# Side-chain requirements of a minibinder against ATG12

The target was the ubiquitin-like protein ATG12.

Target sequence: MSDCLTHSYIYIDVLLKAVGDTPIMKTKKWSVEKGRTVQSLSQFISRFLKMEANEQLFIYVNQSFSPSPDQEVGVLFECFGSDGKLVLHYCKSQAWG

Starting binder sequence: DEEEEAEGESEEEAELEEFLSDYLRDMAPSLSGANKREAKRKAKIYTRMVRRGDYRRAERLLRRLRGKPYYRVFESLANILN

Modelled complex:
């Protein structure tokens, strides 16, 4: 089987939405390998937004569910994905729905 | 003409390199070796095309890359540049 099918199979699309006063990312949709965790995604977003080391980023599925940092995004995609995308919300201040 | 602002281009290339390094480390770590190097090289070419407004060539490049293991990098990059 060719390698080109393998790379498309191992990715999901994540759509990131800012909450509240959190800076809006210029790019909201990202291709992410299924095996990456919420923590890996959070680390990328923090660096992309140029956050300080003492700032914390919060990730939510829908408006109120915060997945474990160790949760794989591929599993979240299977459970909560829609239209080929996993929608996640992010914010710098703690959010509570 | 060839003496254009190299420092300006170097800063933009440095920002692109930083983005690619972060993205590949955190979002797509399976891409490595020659494929990673090729992805970075092609990303620079693509970015220059888009920034010059040469969207027709940029689109042709994207189509030629669809079979490559690093194609998903360019989906994210295209979103950043638009």
């Amino acid at each position: 089987m060719s390698d080109c099918l393998t790379h498309s199979y191992i990715y999901i699309d994540v759509l990131l939405k800012a909450v509240g006063d959190t800076p809006i990312m210029k790019t909201k949709k990202w291709s992410v390998e299924k095996g990456r965790t919420v923590q890996s995604l959070s680390q990328f977003i923090s660096r992309f937004l140029k956050m300080e080391a003492n700032e914390q980023l919060f990730i939510y599925v829908n408006q109120s569910f915060s997945p474990s940092p160790d949760q794989e995004v591929g599993v979240l995609f299977e459970c909560f994905g829609s239209d080929g995308k996993l929608v996640l919300h992010y914010c710098k201040s703690q959010a509570w729905g | 003409d060839e003496e254009e602002e190299a420092e300006g281009e170097s800063e933009e290339e440095a920002e692109l390199e930083e983005f690619l390094s972060d993205y590949l480390r955190d979002m797509a770590p399976s891409l490595s070796g020659a494929n990673k190097r090729e992805a970075k090289r092609k990303a620079k070419i693509y970015t220059r095309m888009v920034r010059r407004g040469d969207y027709r060539r940029a689109e042709r490049l994207l189509r030629r890359l669809r079979g490559k293991p690093y194609y998903r990098v360019f989906e994210s990059l295209a979103n950043i540049l638009n």

All structures and outcomes described here were predicted by computation, and none was measured in an experiment.

## The edges of helices 1 and 4

With D to S at position 26 introduced into helix 1, the predicted affinity of the binder for the target rose. Like the aspartate, the serine lay against target F44 and made a backbone hydrogen bond to target R36, but it added a hydrogen bond to target R47. Binder R25 also ceased to sit near the like charge of R47, while binder F19 lost its contact with target W30. A small, neutral hydroxyl side chain may have allowed a better arrangement around the target arginine. This variant became the parent, the design on which further edits were made.

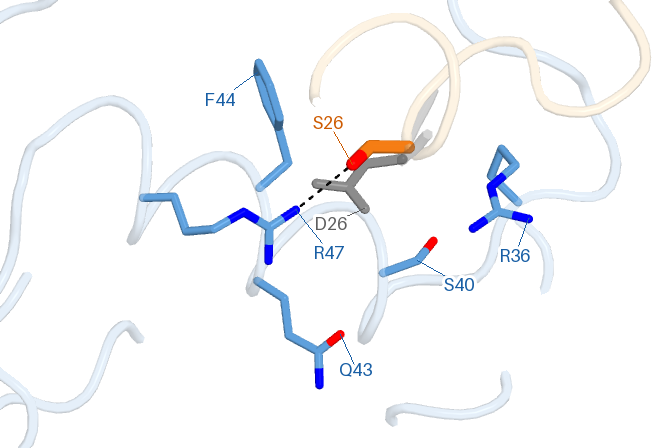
D to S at binder position 26, with the old side chain in gray, the new one in orange, and target R36, S40, Q43, F44 and R47 in blue. These views use one predicted model apiece and draw its polar contacts as dashes; the text counts only contacts that most of the models share.

The model suggested that N to E at position 79, in helix 4, left affinity far lower than before. The asparagine had only grazed target T27, and the variant could not be placed reliably on the target. The added negative charge may have been unwelcome, although so slight a contact did not explain the size of the loss. The parent was kept.

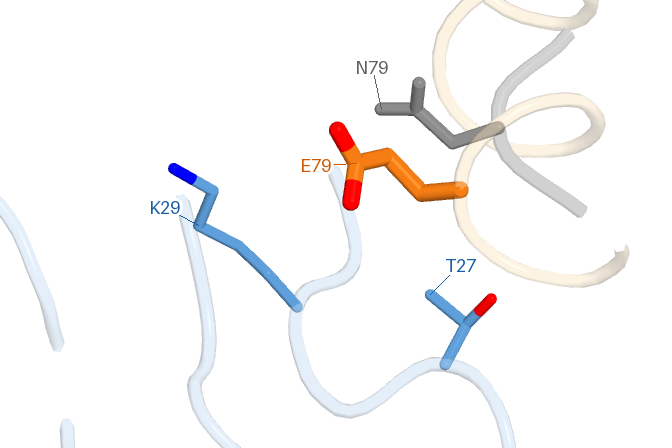
N to E at binder position 79, shown with target T27 and K29.

## The turn out of helix 1

Two edits together, R to E at position 25 and P to K at position 29, were predicted to weaken binding greatly. In the parent, R25 of helix 1 had made only marginal contact with target R36, whereas P29 in the following loop had rested against target E33 and R36. No dependable complex emerged for the variant, and it could not show by itself which edit was responsible. Neither was retained.

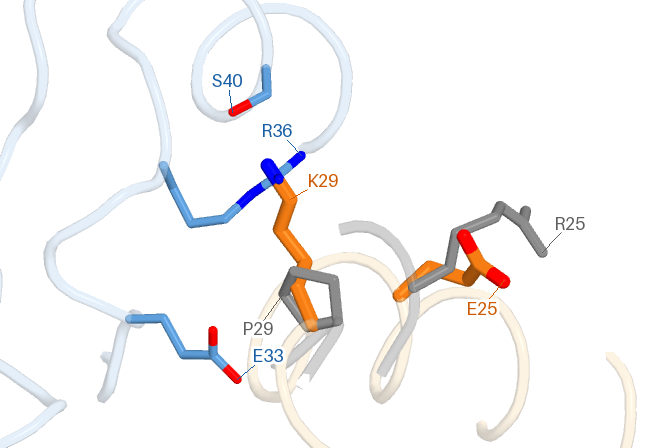
R to E at position 25 and P to K at position 29, laid onto the parent's pose beside target E33, R36 and S40.

With P to K at position 29 introduced alone, predicted affinity fell steeply, and the bound position was again uncertain. This edit was therefore enough to cause a large loss, leaving the effect of glutamate at position 25 unknown. Proline restricts the backbone and may have held the loop against target E33 and R36, whereas lysine is flexible and would bring a positive charge near that arginine. P29 stayed.

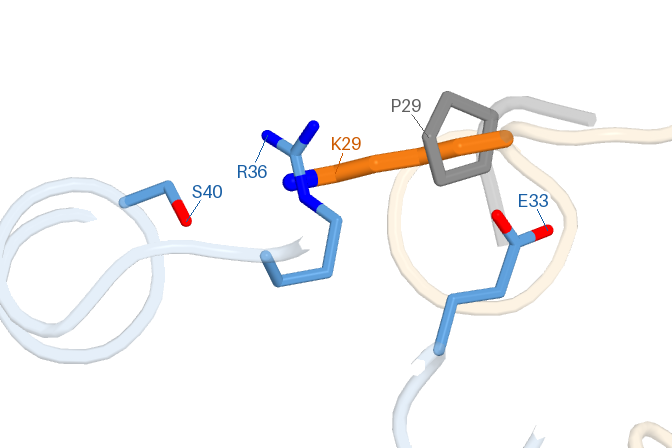
P to K at binder position 29, superposed on the parent's pose with target E33, R36 and S40.

## Positions away from the contact surface

The model suggested that G to N at position 67, together with Y to F at position 71, left affinity about where it was. Neither the loop residue at 67 nor the helix 4 residue at 71 touched the target consistently, before or after. Binder A28 lost its contact with target E33 at no evident net cost. The pair appeared to be tolerated but was not carried forward.

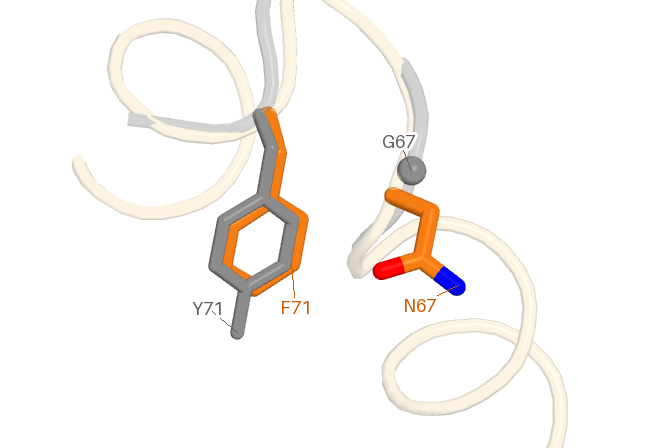
G to N at position 67 and Y to F at position 71, with the parent laid onto the new pose and no target residue near enough to draw.

The combination of L to V at position 20 and T to N at position 47 strengthened predicted binding. These binder positions, in helices 1 and 2 respectively, had no persistent contact with the target in either form. The only change at the interface was again the separation of binder A28 from target E33, so the contacts did not explain the gain. An effect on the binder's own fold was possible, but neither edit could be credited alone. Both passed into the new parent.

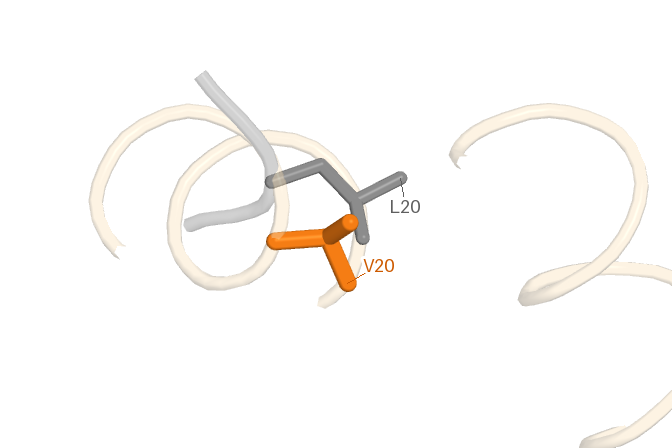
L to V at binder position 20, with no target residue close enough to be shown.

## The end of helix 1, its loop and the C-terminal region

With S to L at position 26 and N to R at position 82 introduced, computed affinity fell sharply. Leucine preserved the backbone hydrogen bond to target R36 and the packing against target F44, but had no hydroxyl to offer target R47. At the binder's C terminus, N82 had brushed target K26, and the arginine found no stable partner. A bulky hydrocarbon may have suited position 26 poorly, though the two edits were not separated. The parent was unchanged.

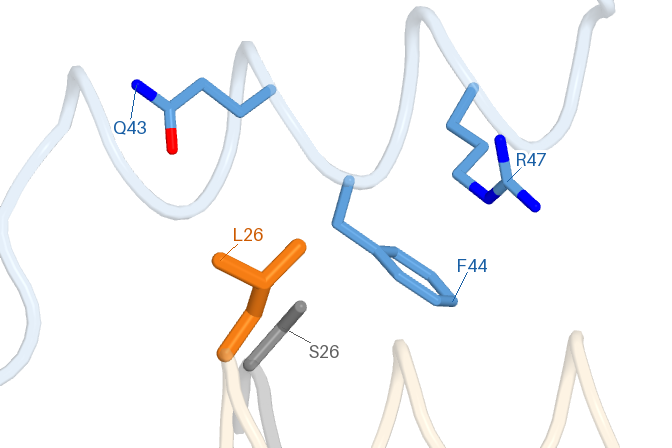
S to L at binder position 26, shown with target Q43, F44 and R47.

According to the model, S to Y at position 30 left affinity much lower than before. This loop serine had formed hydrogen bonds to target E33 through both its backbone and its side chain, and the tyrosine variant had no well-defined placement. Tyrosine also carries a hydroxyl, but at the far end of a large ring, where it probably could not reproduce that short-range arrangement. Serine was retained.

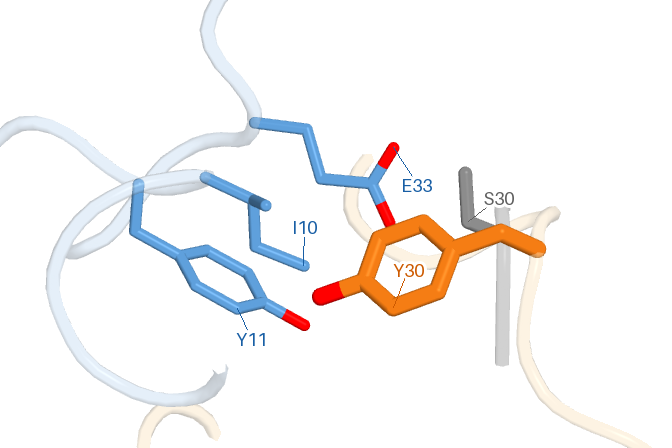
S to Y at binder position 30, laid onto the parent's pose near target I10, Y11 and E33.

An edit in helix 4, I to M at position 80, was predicted to strengthen binding. Both residues lay against target T27 and W30, so the longer, unbranched methionine may simply have fitted the same surface more easily. Elsewhere, binder M27 gained contacts with target R36 and S40, and binder R72 gained a hydrogen bond to target S8. Binder D22 and S26 drew away from target F44, and S26 lost its hydrogen bond to target R47, which suggested that this bond was dispensable. The variant became the parent.

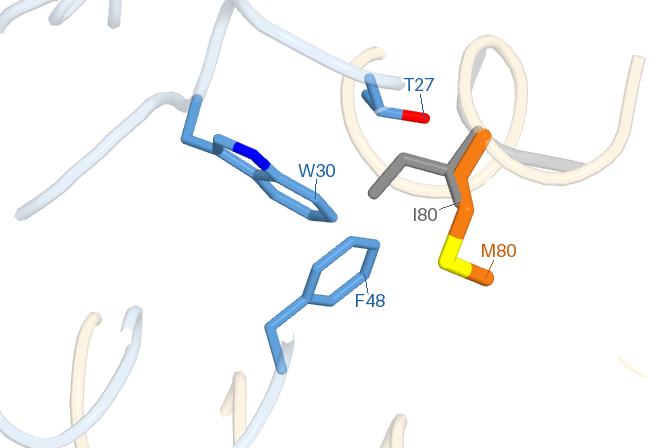
I to M at binder position 80, shown with target T27, W30 and F48.

## The salt bridges

With D to F at position 22 and R to T at position 72 introduced, predicted affinity dropped greatly. Binder D22 in helix 1 had formed a salt bridge with target R47. Binder R72 in helix 4 had formed another with target D13, while lying against target Y11 and hydrogen bonding to target S8. Neither replacement could supply the complementary charge, and the variant yielded no trustworthy complex. Loss of these pairings was a likely cause, though their shares were unknown, and both edits were discarded.

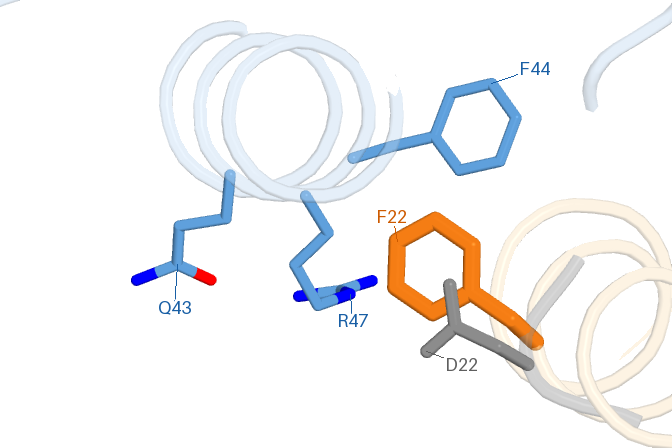
D to F at binder position 22, superposed on the parent's pose with target Q43, F44 and R47.

The model suggested that D to E at position 22, with S to A at position 26, left affinity far below that of the parent. Glutamate kept the salt bridge to target R47 but no longer packed against it. Alanine made a backbone hydrogen bond to target R36, which the serine by then only skimmed. Binder M27 lost contact with target R36 and S40, and binder P69 with target H7, although new contacts formed at binder A28, M80 and N82. Preserving charge was thus not enough, perhaps because the longer acid or the missing hydroxyl altered the seating of helix 1. The parent stood.

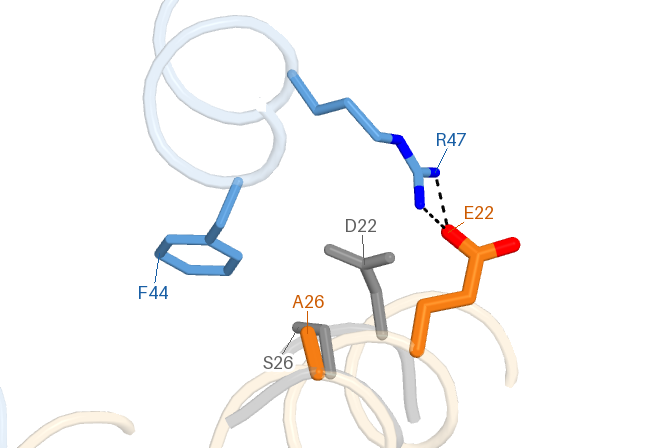
D to E at position 22 and S to A at position 26, shown with target F44 and R47.

## The surface around target W30, S31 and Y11

Together, Y to W at position 23 and S to L at position 76 severely weakened predicted binding. Binder Y23 had lain against target W30 and F44, and binder S76 against W30. From helices 1 and 4 respectively, both had hydrogen bonded to the backbone of target S31. The edits removed both hydroxyls and added bulk, and the binder could no longer be positioned with confidence. Crowding or lost hydrogen bonds at either site could have been responsible. Neither edit was kept.

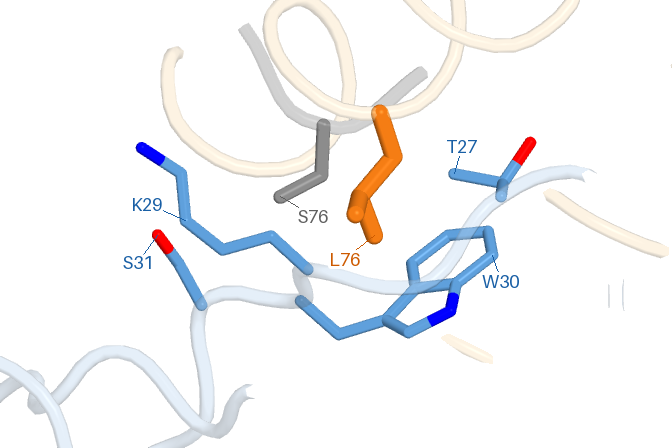
S to L at binder position 76, laid onto the parent's pose beside target T27, K29, W30 and S31.

With V to N at position 73 introduced into helix 4, modelled affinity fell steeply. Valine had rested against the ring of target Y11, and no reliable arrangement was found with asparagine. A polar amide is costly to shield from water and would probably have been a poor substitute in this hydrophobic contact. V73 remained in the parent.

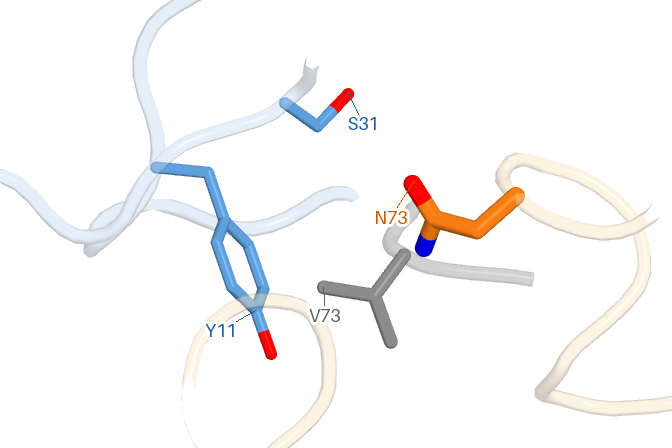
V to N at binder position 73, superposed on the parent's pose with target Y11 and S31.

The model indicated that Y to H at position 23, combined with P to V at position 29, left affinity much lower than before. The variant's placement was too uncertain to assign new contacts. The shorter histidine may have been unable both to cover target W30 and F44 and to reach the backbone of target S31. Valine, like lysine earlier, lacked the ring with which proline constrains a loop. Either edit might have sufficed, and both were set aside.

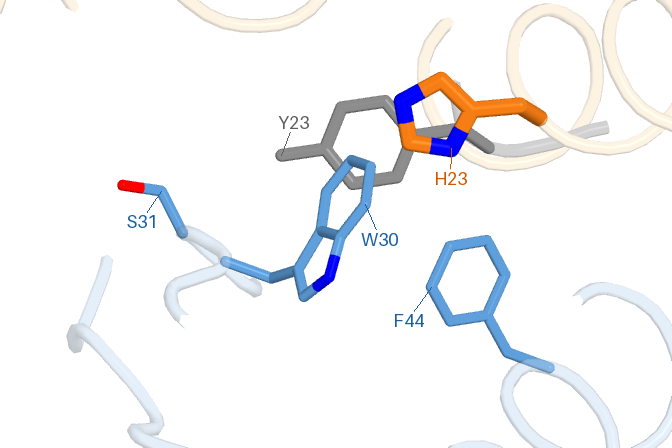
Y to H at binder position 23, laid onto the parent's pose with target W30, S31 and F44.

## The hydrophobic face of helix 1 and the adjoining loop

The edit M to L at position 27 was predicted to weaken binding, plainly though less severely. Leucine kept the backbone-to-backbone hydrogen bond with target E33 and the packing against target V32, L41 and F44. It did not reach target R36 or S40, however, and binder R72 lost a hydrogen bond to target S8. The site appeared to reward the length and flexibility of methionine as well as its hydrophobicity, and M27 was retained.

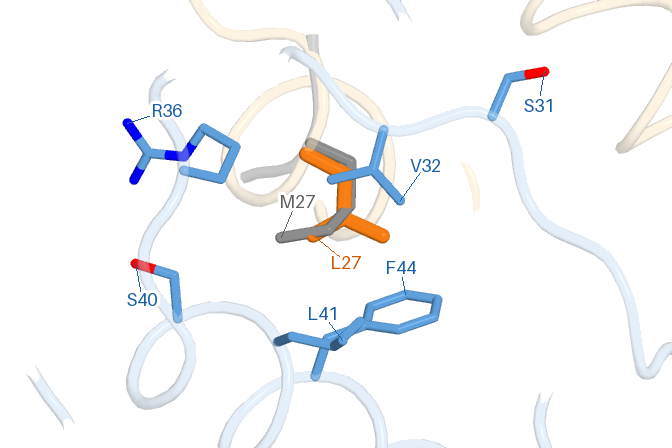
M to L at binder position 27, shown with target S31, V32, R36, S40, L41 and F44.

With Y to F at position 23 introduced, predicted affinity fell sharply. The ring still lay against target W30 and F44, but the hydrogen bond to the backbone of target S31 disappeared. Neighbouring contacts shifted too: binder D22 and S26 returned to target F44, while binder F19 left target W30 and binder M27 left target R36. Because only a hydroxyl had been removed, its hydrogen bond probably helped to anchor the helix, a reading consistent with the tryptophan and histidine variants. Tyrosine stayed.

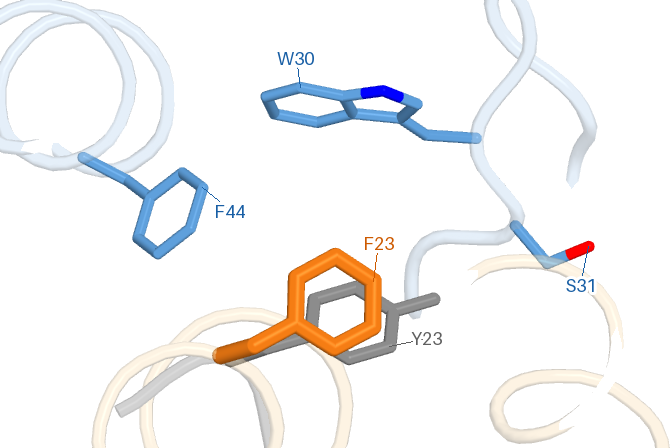
Y to F at binder position 23, shown with target W30, S31 and F44.

The model suggested that F to I at position 19 left affinity roughly where it was. In the parent, phenylalanine had touched target W30, F44 and F48, whereas isoleucine reached only F48. The broader aromatic contact therefore seemed unnecessary, possibly because other binder residues also covered W30 and F44. The edit was not adopted.

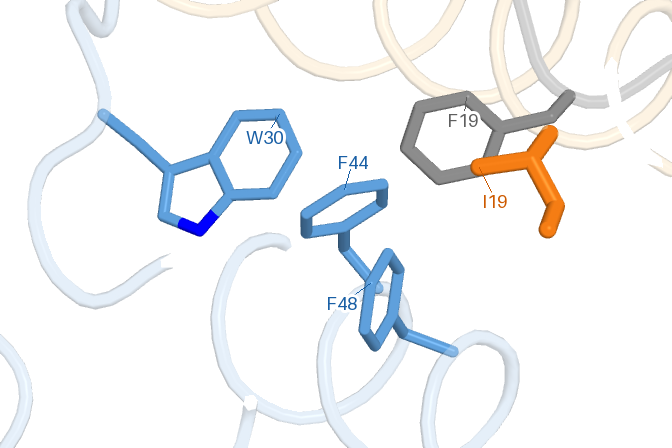
F to I at binder position 19, shown with target W30, F44 and F48.

In the loop after helix 1, L to A at position 31 greatly weakened predicted binding. Leucine had made only glancing contact with target Y11 and E33, yet the alanine variant had no dependable bound position. Direct contacts did not account for this, and the leucine may instead have supported the shape of the loop. The parent was kept.

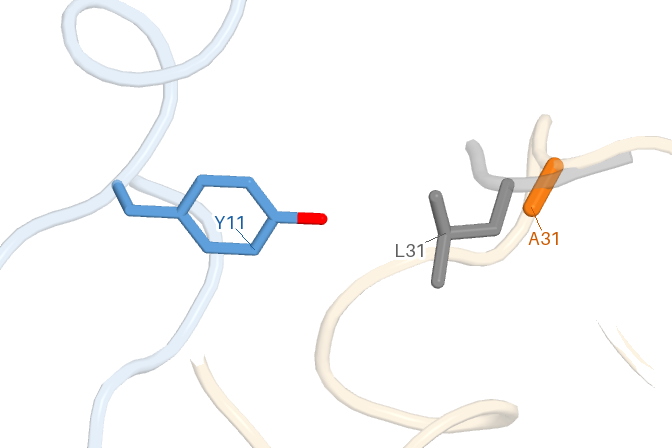
L to A at binder position 31, laid onto the parent's pose beside target Y11.

## The interface as a whole

The best design carried L to V at position 20, D to S at position 26, T to N at position 47 and I to M at position 80. It was predicted to bind far better than the starting design, and its interface was modelled with confidence.

Final binder sequence: DEEEEAEGESEEEAELEEFVSDYLRSMAPSLSGANKREAKRKAKIYNRMVRRGDYRRAERLLRRLRGKPYYRVFESLANMLN

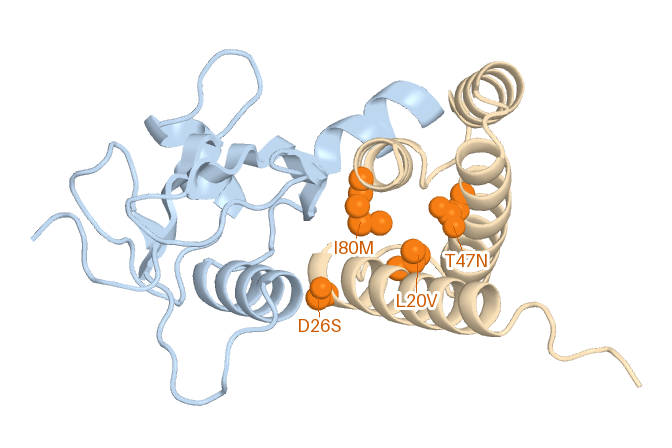
The whole final complex, with the target in pale blue, the binder in pale orange and the side chains that differ from the start as orange spheres.

The predictions favored a binder that covered the hydrophobic surface around target W30 and F44 while hydrogen bonding to the adjacent strand at S31 and E33. Single edits supported tyrosine at binder position 23, with its hydroxyl intact, and long, flexible methionines at 27 and 80. They also supported a nonpolar valine at 73 against target Y11, and a loop with proline at 29, a small hydrogen-bonding serine at 30 and leucine at 31. Serine was preferred to aspartate at 26. Evidence for binder D22 and R72, opposite target R47 and D13, came only from paired edits, as did that for the small hydroxyl side chain of S76 and for V20 and N47.

The predictions disfavored removing the hydroxyl at binder position 23, substituting leucine at 27, putting a polar amide at 73, or disturbing the loop from 29 to 31. They tolerated isoleucine at 19 and the paired edits at 67 and 71. Slight contact with the target did not make a position safe to edit, since glutamate at 79 and alanine at 31 each carried a large predicted cost.